Biochemist: The target is a MerR family transcriptional regulator from Actinomycetes, with this sequence: MTDHSIGAFSALSRISIRMLRHYDEHGLLKPASVDPDTGYRRYSDAQLADALRIRRLRDVGFSVSAIGAVTATDEEDSYRRALILQHEALQHELRATEERIALLHQLLNSKGSTMDAITVSRATLPASTVVSLRGTIPAYDREGLLWQQFMPEVARQNLTPAGPGGAIEHDGEYRESEVDISVWVPVVAGSTASAPLEVFHLPAQEAVVARVVGPYALITEAHGRIAEFARAEGLTLAAGGPDAPVEQRNRNRYLSDPGAGSEHVTEVIVALAAC

The starting minibinder is: SRAEEILEEFRESQRQAMEQYKKALEENKDGGPASQAKAPQAALKFMRNFNRSWRNLQRQLEELEEAAQ

The two are predicted to dock like this:
Amino acid sequence: MTDHSIGAFSALSRISIRMLRHYDEHGLLKPASVDPDTGYRRYSDAQLADALRIRRLRDVGFSVSAIGAVTATDEEDSYRRALILQHEALQHELRATEERIALLHQLLNSKGSTMDAITVSRATLPASTVVSLRGTIPAYDREGLLWQQFMPEVARQNLTPAGPGGAIEHDGEYRESEVDISVWVPVVAGSTASAPLEVFHLPAQEAVVARVVGPYALITEAHGRIAEFARAEGLTLAAGGPDAPVEQRNRNRYLSDPGAGSEHVTEVIVALAAC
Amino acid sequence: SRAEEILEEFRESQRQAMEQYKKALEENKDGGPASQAKAPQAALKFMRNFNRSWRNLQRQLEELEEAAQ
Repeated sequence: MTDHSIGAFSALSRISIRMLRHYDEHGLLKPASVDPDTGYRRYSDAQLADALRIRRLRDVGFSVSAIGAVTATDEEDSYRRALILQHEALQHELRATEERIALLHQLLNSKGSTMDAITVSRATLPASTVVSLRGTIPAYDREGLLWQQFMPEVARQNLTPAGPGGAIEHDGEYRESEVDISVWVPVVAGSTASAPLEVFHLPAQEAVVARVVGPYALITEAHGRIAEFARAEGLTLAAGGPDAPVEQRNRNRYLSDPGAGSEHVTEVIVALAAC
Repeated sequence: SRAEEILEEFRESQRQAMEQYKKALEENKDGGPASQAKAPQAALKFMRNFNRSWRNLQRQLEELEEAAQ
């Protein structure tokens, strides 16, 4: 068995001495032994495979602590699950960055382009039957977590969307975390579903609708424009919140391609107060 | 009526698209990491195609109503 100094092992593994010390300190990769004559860290050839595995996980964005958790078990299924979760995390970061770039482009464009991005009107919404999945998500931009659960379950229960879907916000206030959301699609009247899905009826109703063309970040501005419109027209908006009927809660309807590479078209819908 | 025929054709095409999506879900469950990562993409593909088809449906119904005027 060939022992190496930390410097020699650094050259072989292509991991800096600083990072090898860091991995030792955090228990991720400890020296095979400490030389009894010199007191220096000694690494073995057998550790090169472990070092290269750590480097590969670092290269795809695992933190030191996450690598520790993944390598603490030798279960193949746990390792594969960690890779899948990291892939999903990186795709989420990519989509979030693309949204920021799109918003930046809107801010850089002329005011005429920004003024055309949001149009507000009063509308009569038709009655519909919807299937939904309700859940708590970490933040509004994590709605995809519910869609990832929802769409396979809609398919499993043999339901077919009858129109564009959306989201319903159940909180009575803007939240920075633990957001209570339903995702939904319309279905044919009379459709039924079993847990975890819920079917409910949205009655015909009056609402103020903002059609938003652009990044989802514009939805906040759309709410301001809806409030301005309602004030100017003498209309009273429904308060919403968890104690209101579901049809009086704020919702979005998504009319465009989801995901990166497309300009979004979103309807932001705020019901008018009953009576 | 022609409008009812157009709607039923749309509904049938979307039922068929849902079956294709379900098939993609089953195929992805048994694959390796790269194949399993395709499940969210399959949902996005279905939703994208649905929204495009729905917009085309609305245009068809609108044209039919204009022609009747």

Structural biologist: Nothing here is measured in an assay; every structure and every effect on binding is a prediction.

Biochemist: The first step swaps binder phenylalanine 50 to glutamate. Is that predicted to strengthen or weaken binding?

Structural biologist: It is predicted to weaken it greatly. Phe50, on the binder's second helix, rests against Pro161, Gly163 and Pro164 in a target loop. With glutamate, no reliable binding pose emerges. That surface probably suits an aromatic ring and offers a charge little in return for shedding water. The starting design remains our reference, the best so far, on which each new swap is made.

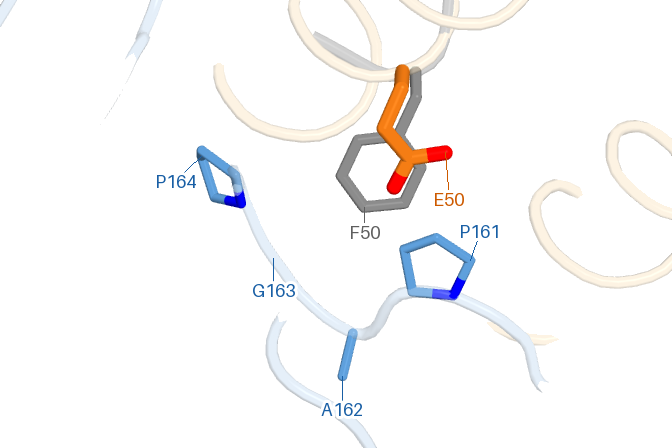
Phenylalanine 50 to glutamate, laid onto the earlier pose near target Pro161, Gly163 and Pro164, with the old side chain gray, the new one orange and target residues blue. These views use one predicted model apiece and draw its polar contacts as dashes; the discussion ignores those that don't recur across predictions.

Biochemist: If a variant with arginine 55 to phenylalanine were built, would it beat the reference?

Structural biologist: Probably not; it is predicted to fall short. Binder Arg55, further along the second helix, forms a salt bridge with target Asp257 and a hydrogen bond to the backbone of target Leu255. A phenyl ring can make neither and finds no lasting partner. Binder Leu44 and Met47 also lose target Pro258, and Met47 loses target Trp147. Arginine stays.

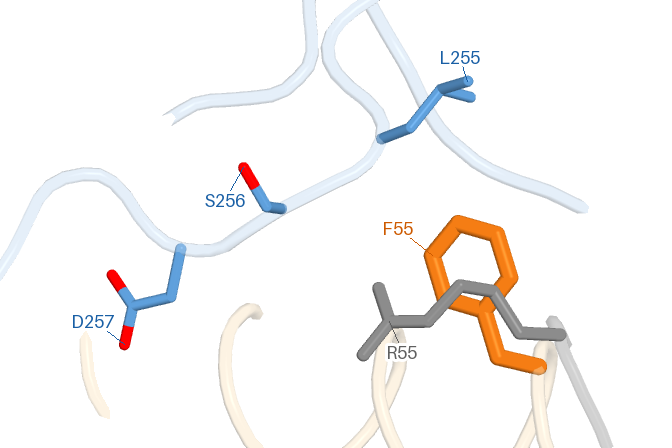
Arginine 55 to phenylalanine, beside target Leu255, Ser256 and Asp257.

Biochemist: Is glutamine 36 to tyrosine likely to make the binder stickier?

Structural biologist: No, it is predicted to be much less sticky. Gln36, early in the binder's second helix, has no consistent contact with the target, yet the tyrosine variant cannot be placed with confidence. The contacts don't explain this, though the larger ring may be hard to accommodate. We keep glutamine.

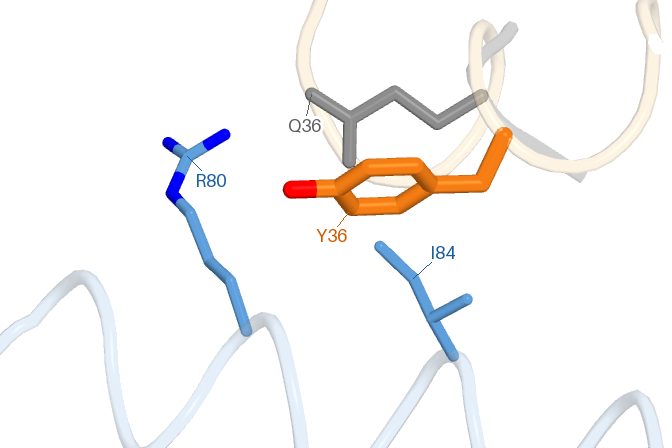
Glutamine 36 to tyrosine, laid onto the earlier pose near target Arg80 and Ile84.

Biochemist: I only have budget for variants that improve binding. Does alanine 34 to glutamate qualify?

Structural biologist: It qualifies; predicted binding goes up. Binder Ala34, near the start of the second helix, has no regular partner on the target. Glutamate reaches Arg80 on a target helix, lying against it and forming a salt bridge. Binder Pro33 also gains target Asp77, and binder Ala37 gains target Ile84, so the charge pair may help seat this end of the helix. The Glu34 design becomes the reference.

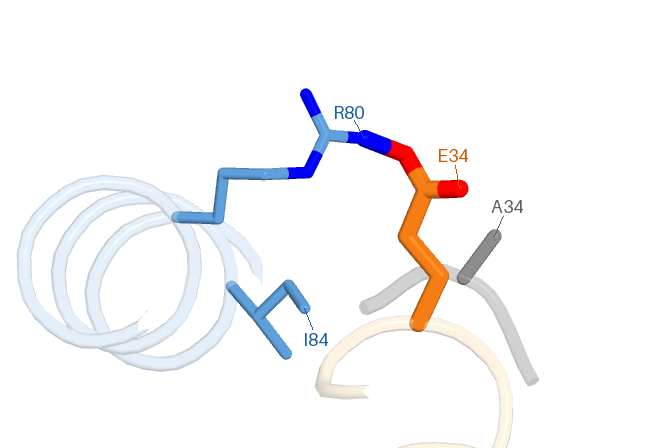
Alanine 34 to glutamate near target Arg80 and Ile84, with the old binder laid onto the new pose.

Biochemist: With methionine 47 to tyrosine, does the binder hold more tightly than this new reference?

Structural biologist: No, far less tightly, by prediction. Binder Met47, midway along the second helix, nestles against target Trp147 and Met151. Tyrosine leaves the binding pose uncertain. I suspect flexible methionine adapts to this nonpolar patch in a way that a rigid ring with a polar tip cannot. Met47 stays.

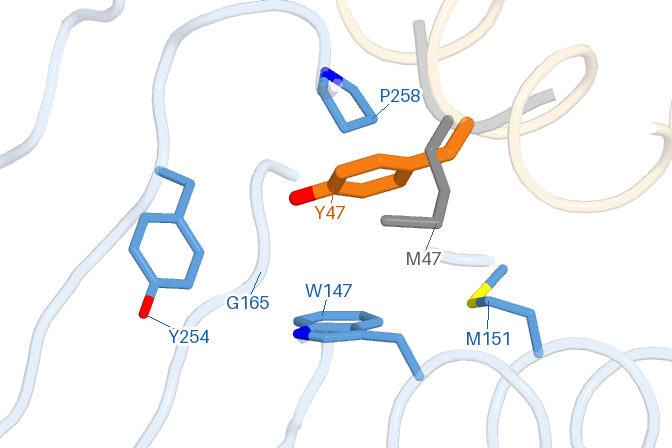
Methionine 47 to tyrosine, with target residues including Trp147, Met151 and Pro258.

Biochemist: Could tryptophan 54 to glutamate cost the binder some of its grip?

Structural biologist: Yes, the predicted grip loosens sharply. Trp54, a turn beyond Phe50 on the binder, lies against target Pro164, and the glutamate variant has no convincing bound arrangement. Aromatic faces pair well with proline rings, so this loop again seems to prefer broad nonpolar cover to a carboxylate. We keep tryptophan.

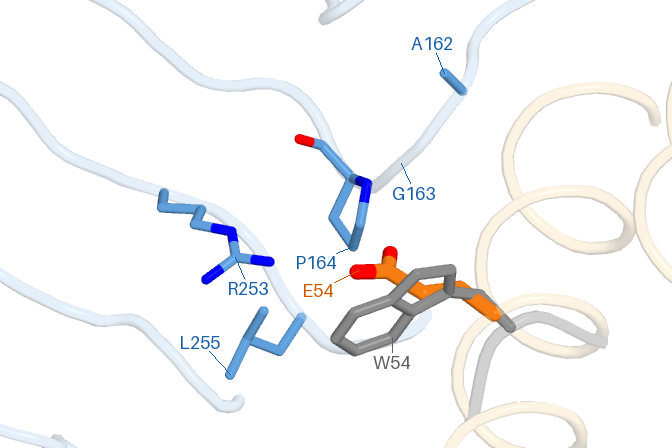
Tryptophan 54 to glutamate, laid onto the earlier pose near target Gly163, Pro164, Arg253 and Leu255.

Biochemist: Is arginine 48 to methionine expected to strengthen binding or weaken it?

Structural biologist: It is expected to weaken it a great deal. Arg48, on the binder's second helix, leans on target Asp257. Methionine still does, while the distant contact between binder Ala37 and target Ile84 disappears. Those changes hardly explain so large a drop. A positive charge near Asp257 may matter even without a direct salt bridge. The reference is unchanged.

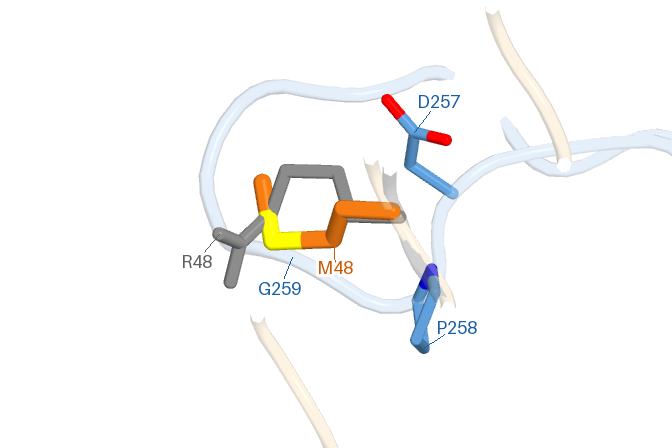
Arginine 48 to methionine, beside target Asp257, Pro258 and Gly259.

Biochemist: Suppose alanine 39 to arginine were built. Would it outdo the reference?

Structural biologist: Probably not; the prediction puts it far behind. Binder Ala39, in the second helix, makes no persistent target contact, and arginine yields no trustworthy pose. No lost Ala39 contact accounts for that; perhaps a long, charged side chain disturbs the binder's own packing or its approach to the target. Alanine stays.

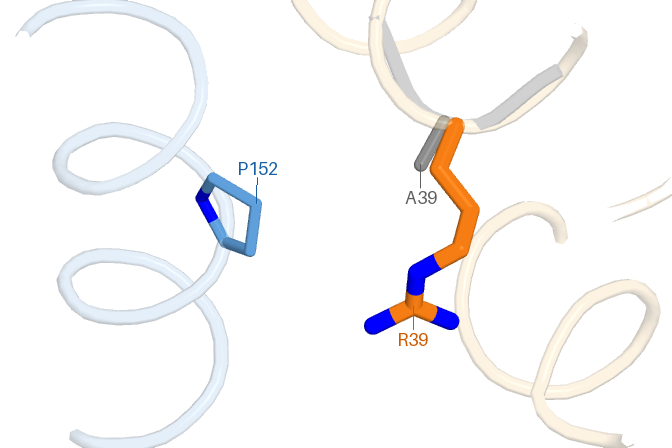
Alanine 39 to arginine, laid onto the earlier pose near target Pro152.

Biochemist: Would arginine 48 to phenylalanine make the binder stickier?

Structural biologist: No, it is modelled as far less sticky. Binder Arg48 touches target Asp257, whereas with phenylalanine the whole pose becomes doubtful. A flexible and an aromatic nonpolar replacement both fare badly here, which supports the inference that arginine's charge or polarity suits this acidic spot. Arg48 is retained.

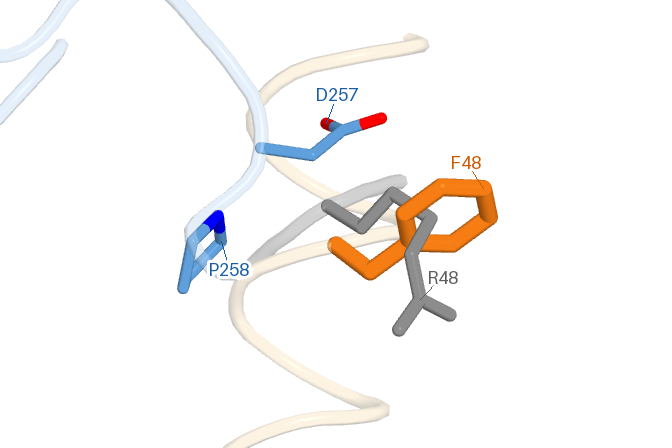
Arginine 48 to phenylalanine, beside target Asp257 and Pro258.

Biochemist: If I pay only for improved binding, does tyrosine 21 to leucine make the cut?

Structural biologist: It doesn't; computed binding goes down. Tyr21, on the binder's first helix, spans target Met151 and Ala155, while leucine reaches only Ala155. Binder Ala43 gains target Pro152, but binder Lys22 loses its contact with target Ala155, and binder Leu44 loses target Pro258. The ring's reach appears to matter, beyond simply being hydrophobic. We keep tyrosine.

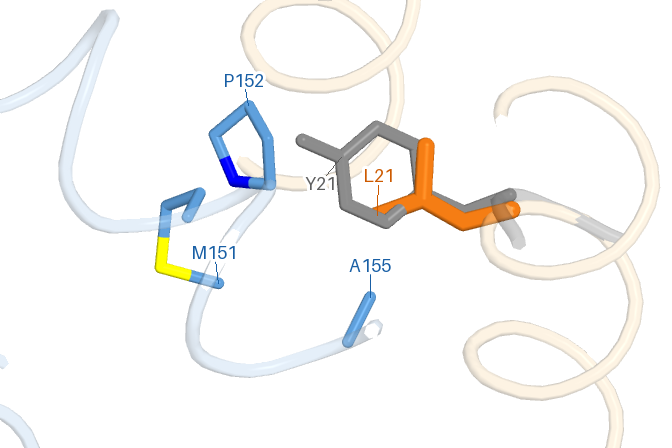
Tyrosine 21 to leucine, beside target Met151, Pro152 and Ala155.

Biochemist: Does methionine 47 to glutamate give tighter binding than the reference?

Structural biologist: No, predicted binding is much weaker. The swap puts a charge where binder Met47 meets target Trp147 and Met151, and no dependable pose results. Burying a carboxylate there is probably costly. Taken with the tyrosine step at this position, it suggests a need for a side chain that is both pliable and nonpolar. Methionine remains.

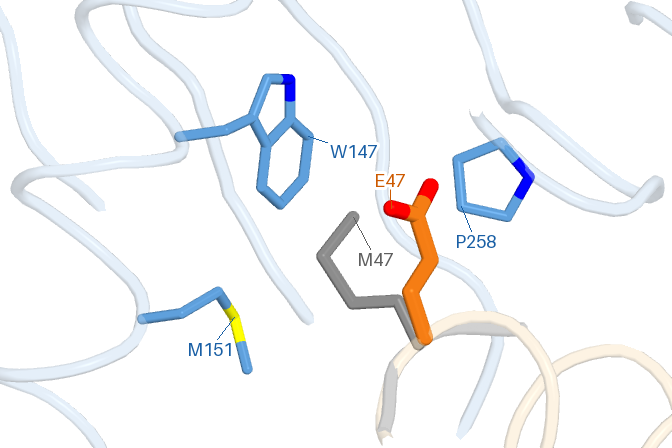
Methionine 47 to glutamate, laid onto the earlier pose near target Trp147, Met151 and Pro258.

Biochemist: Could proline 33 to leucine loosen the binder's grip?

Structural biologist: No, the predicted grip stays about as before. In the reference, Pro33 at the start of the binder's second helix touches target Asp77, Arg80 and Arg81. Leucine touches target Arg80 and Ile84 instead. Meanwhile, binder Glu34 loses its salt bridge to Arg80, and binder Ala37 loses Ile84. The new packing may roughly offset the losses. With no clear gain, proline stays.

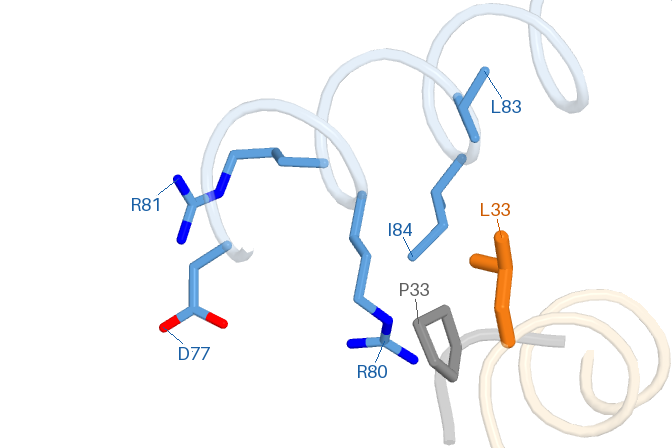
Proline 33 to leucine, near target Asp77, Arg80, Arg81 and Ile84.

Biochemist: Which way is phenylalanine 46 to isoleucine predicted to move binding?

Structural biologist: It is predicted to weaken it substantially. Phe46, on the binder's second helix, bridges target Met151 and Pro161; isoleucine only grazes Met151. Binder Met18 picks up target Met151, Val154 and Thr160, while binder Leu44 loses target Pro258. The shorter, branched side chain probably leaves a gap that this rearrangement cannot make up for. We keep Phe46.

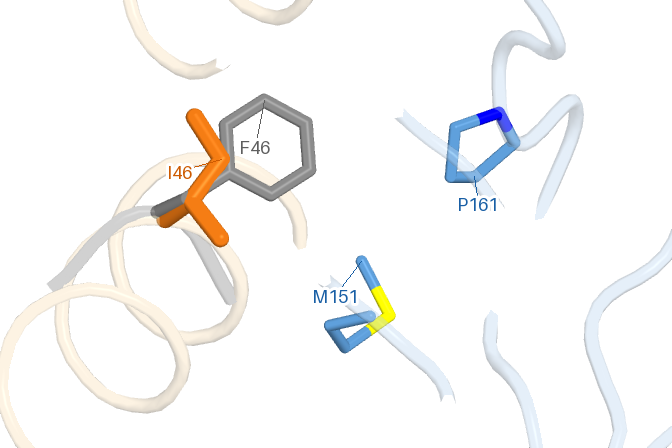
Phenylalanine 46 to isoleucine, beside target Met151 and Pro161.

Biochemist: Assuming alanine 43 to methionine were built, would it beat the reference?

Structural biologist: Most likely, yes; it is predicted to bind better. Binder Ala43, on the second helix, touches only target Met151. Methionine keeps that contact and extends to target Trp147 and Gln148. Binder Arg15 also gains target Thr160, although binder Met47 gives up Met151. A longer, flexible side chain seems to fill room that alanine leaves against this target helix. Met43 joins Glu34 in the reference.

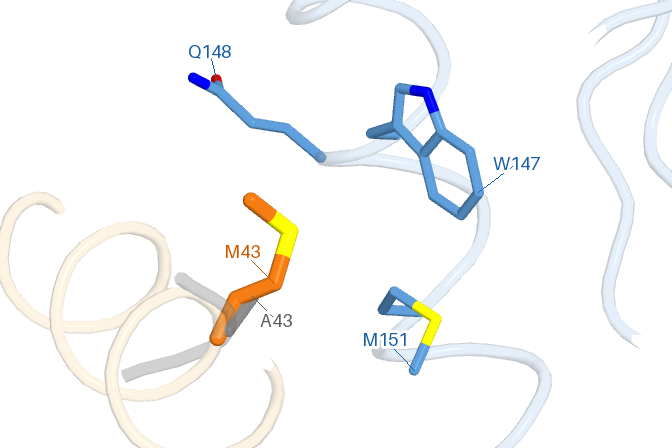
Alanine 43 to methionine, beside target Trp147, Gln148 and Met151.

Biochemist: Which design comes out best overall?

Structural biologist: The one carrying alanine 34 to glutamate and alanine 43 to methionine. It is predicted to bind far better than the start, with a confidently modelled interface. Its sequence is: SRAEEILEEFRESQRQAMEQYKKALEENKDGGPESQAKAPQAMLKFMRNFNRSWRNLQRQLEELEEAAQ

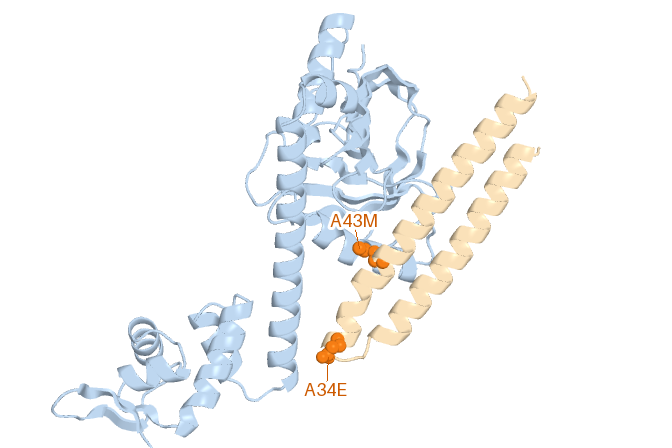
The whole final complex, with the target pale blue, the binder pale orange, and the changed side chains, Glu34 and Met43, as orange spheres.

Biochemist: So what does this target want from a binder?

Structural biologist: The predictions favor a nonpolar face on the binder's second helix, flanked by matching charges. Aromatic binder residues Phe46, Phe50 and Trp54 cover target Met151 and the loop from Pro161 to Pro164. Flexible binder Met43 and Met47 fit around target Trp147, and binder Tyr21 reaches from the first helix to target Met151 and Ala155. At the edges, they favor an acidic binder Glu34 opposite target Arg80, and basic binder Arg48 and Arg55 beside target Asp257.

On the binder, they disfavor glutamate at 47, 50 or 54, tyrosine at 47, smaller aliphatic replacements for the rings at 21 and 46, and nonpolar replacements for the arginines at 48 and 55. Tyrosine at 36 and arginine at 39 are also best avoided: a position with no lasting target contact is not necessarily free to change.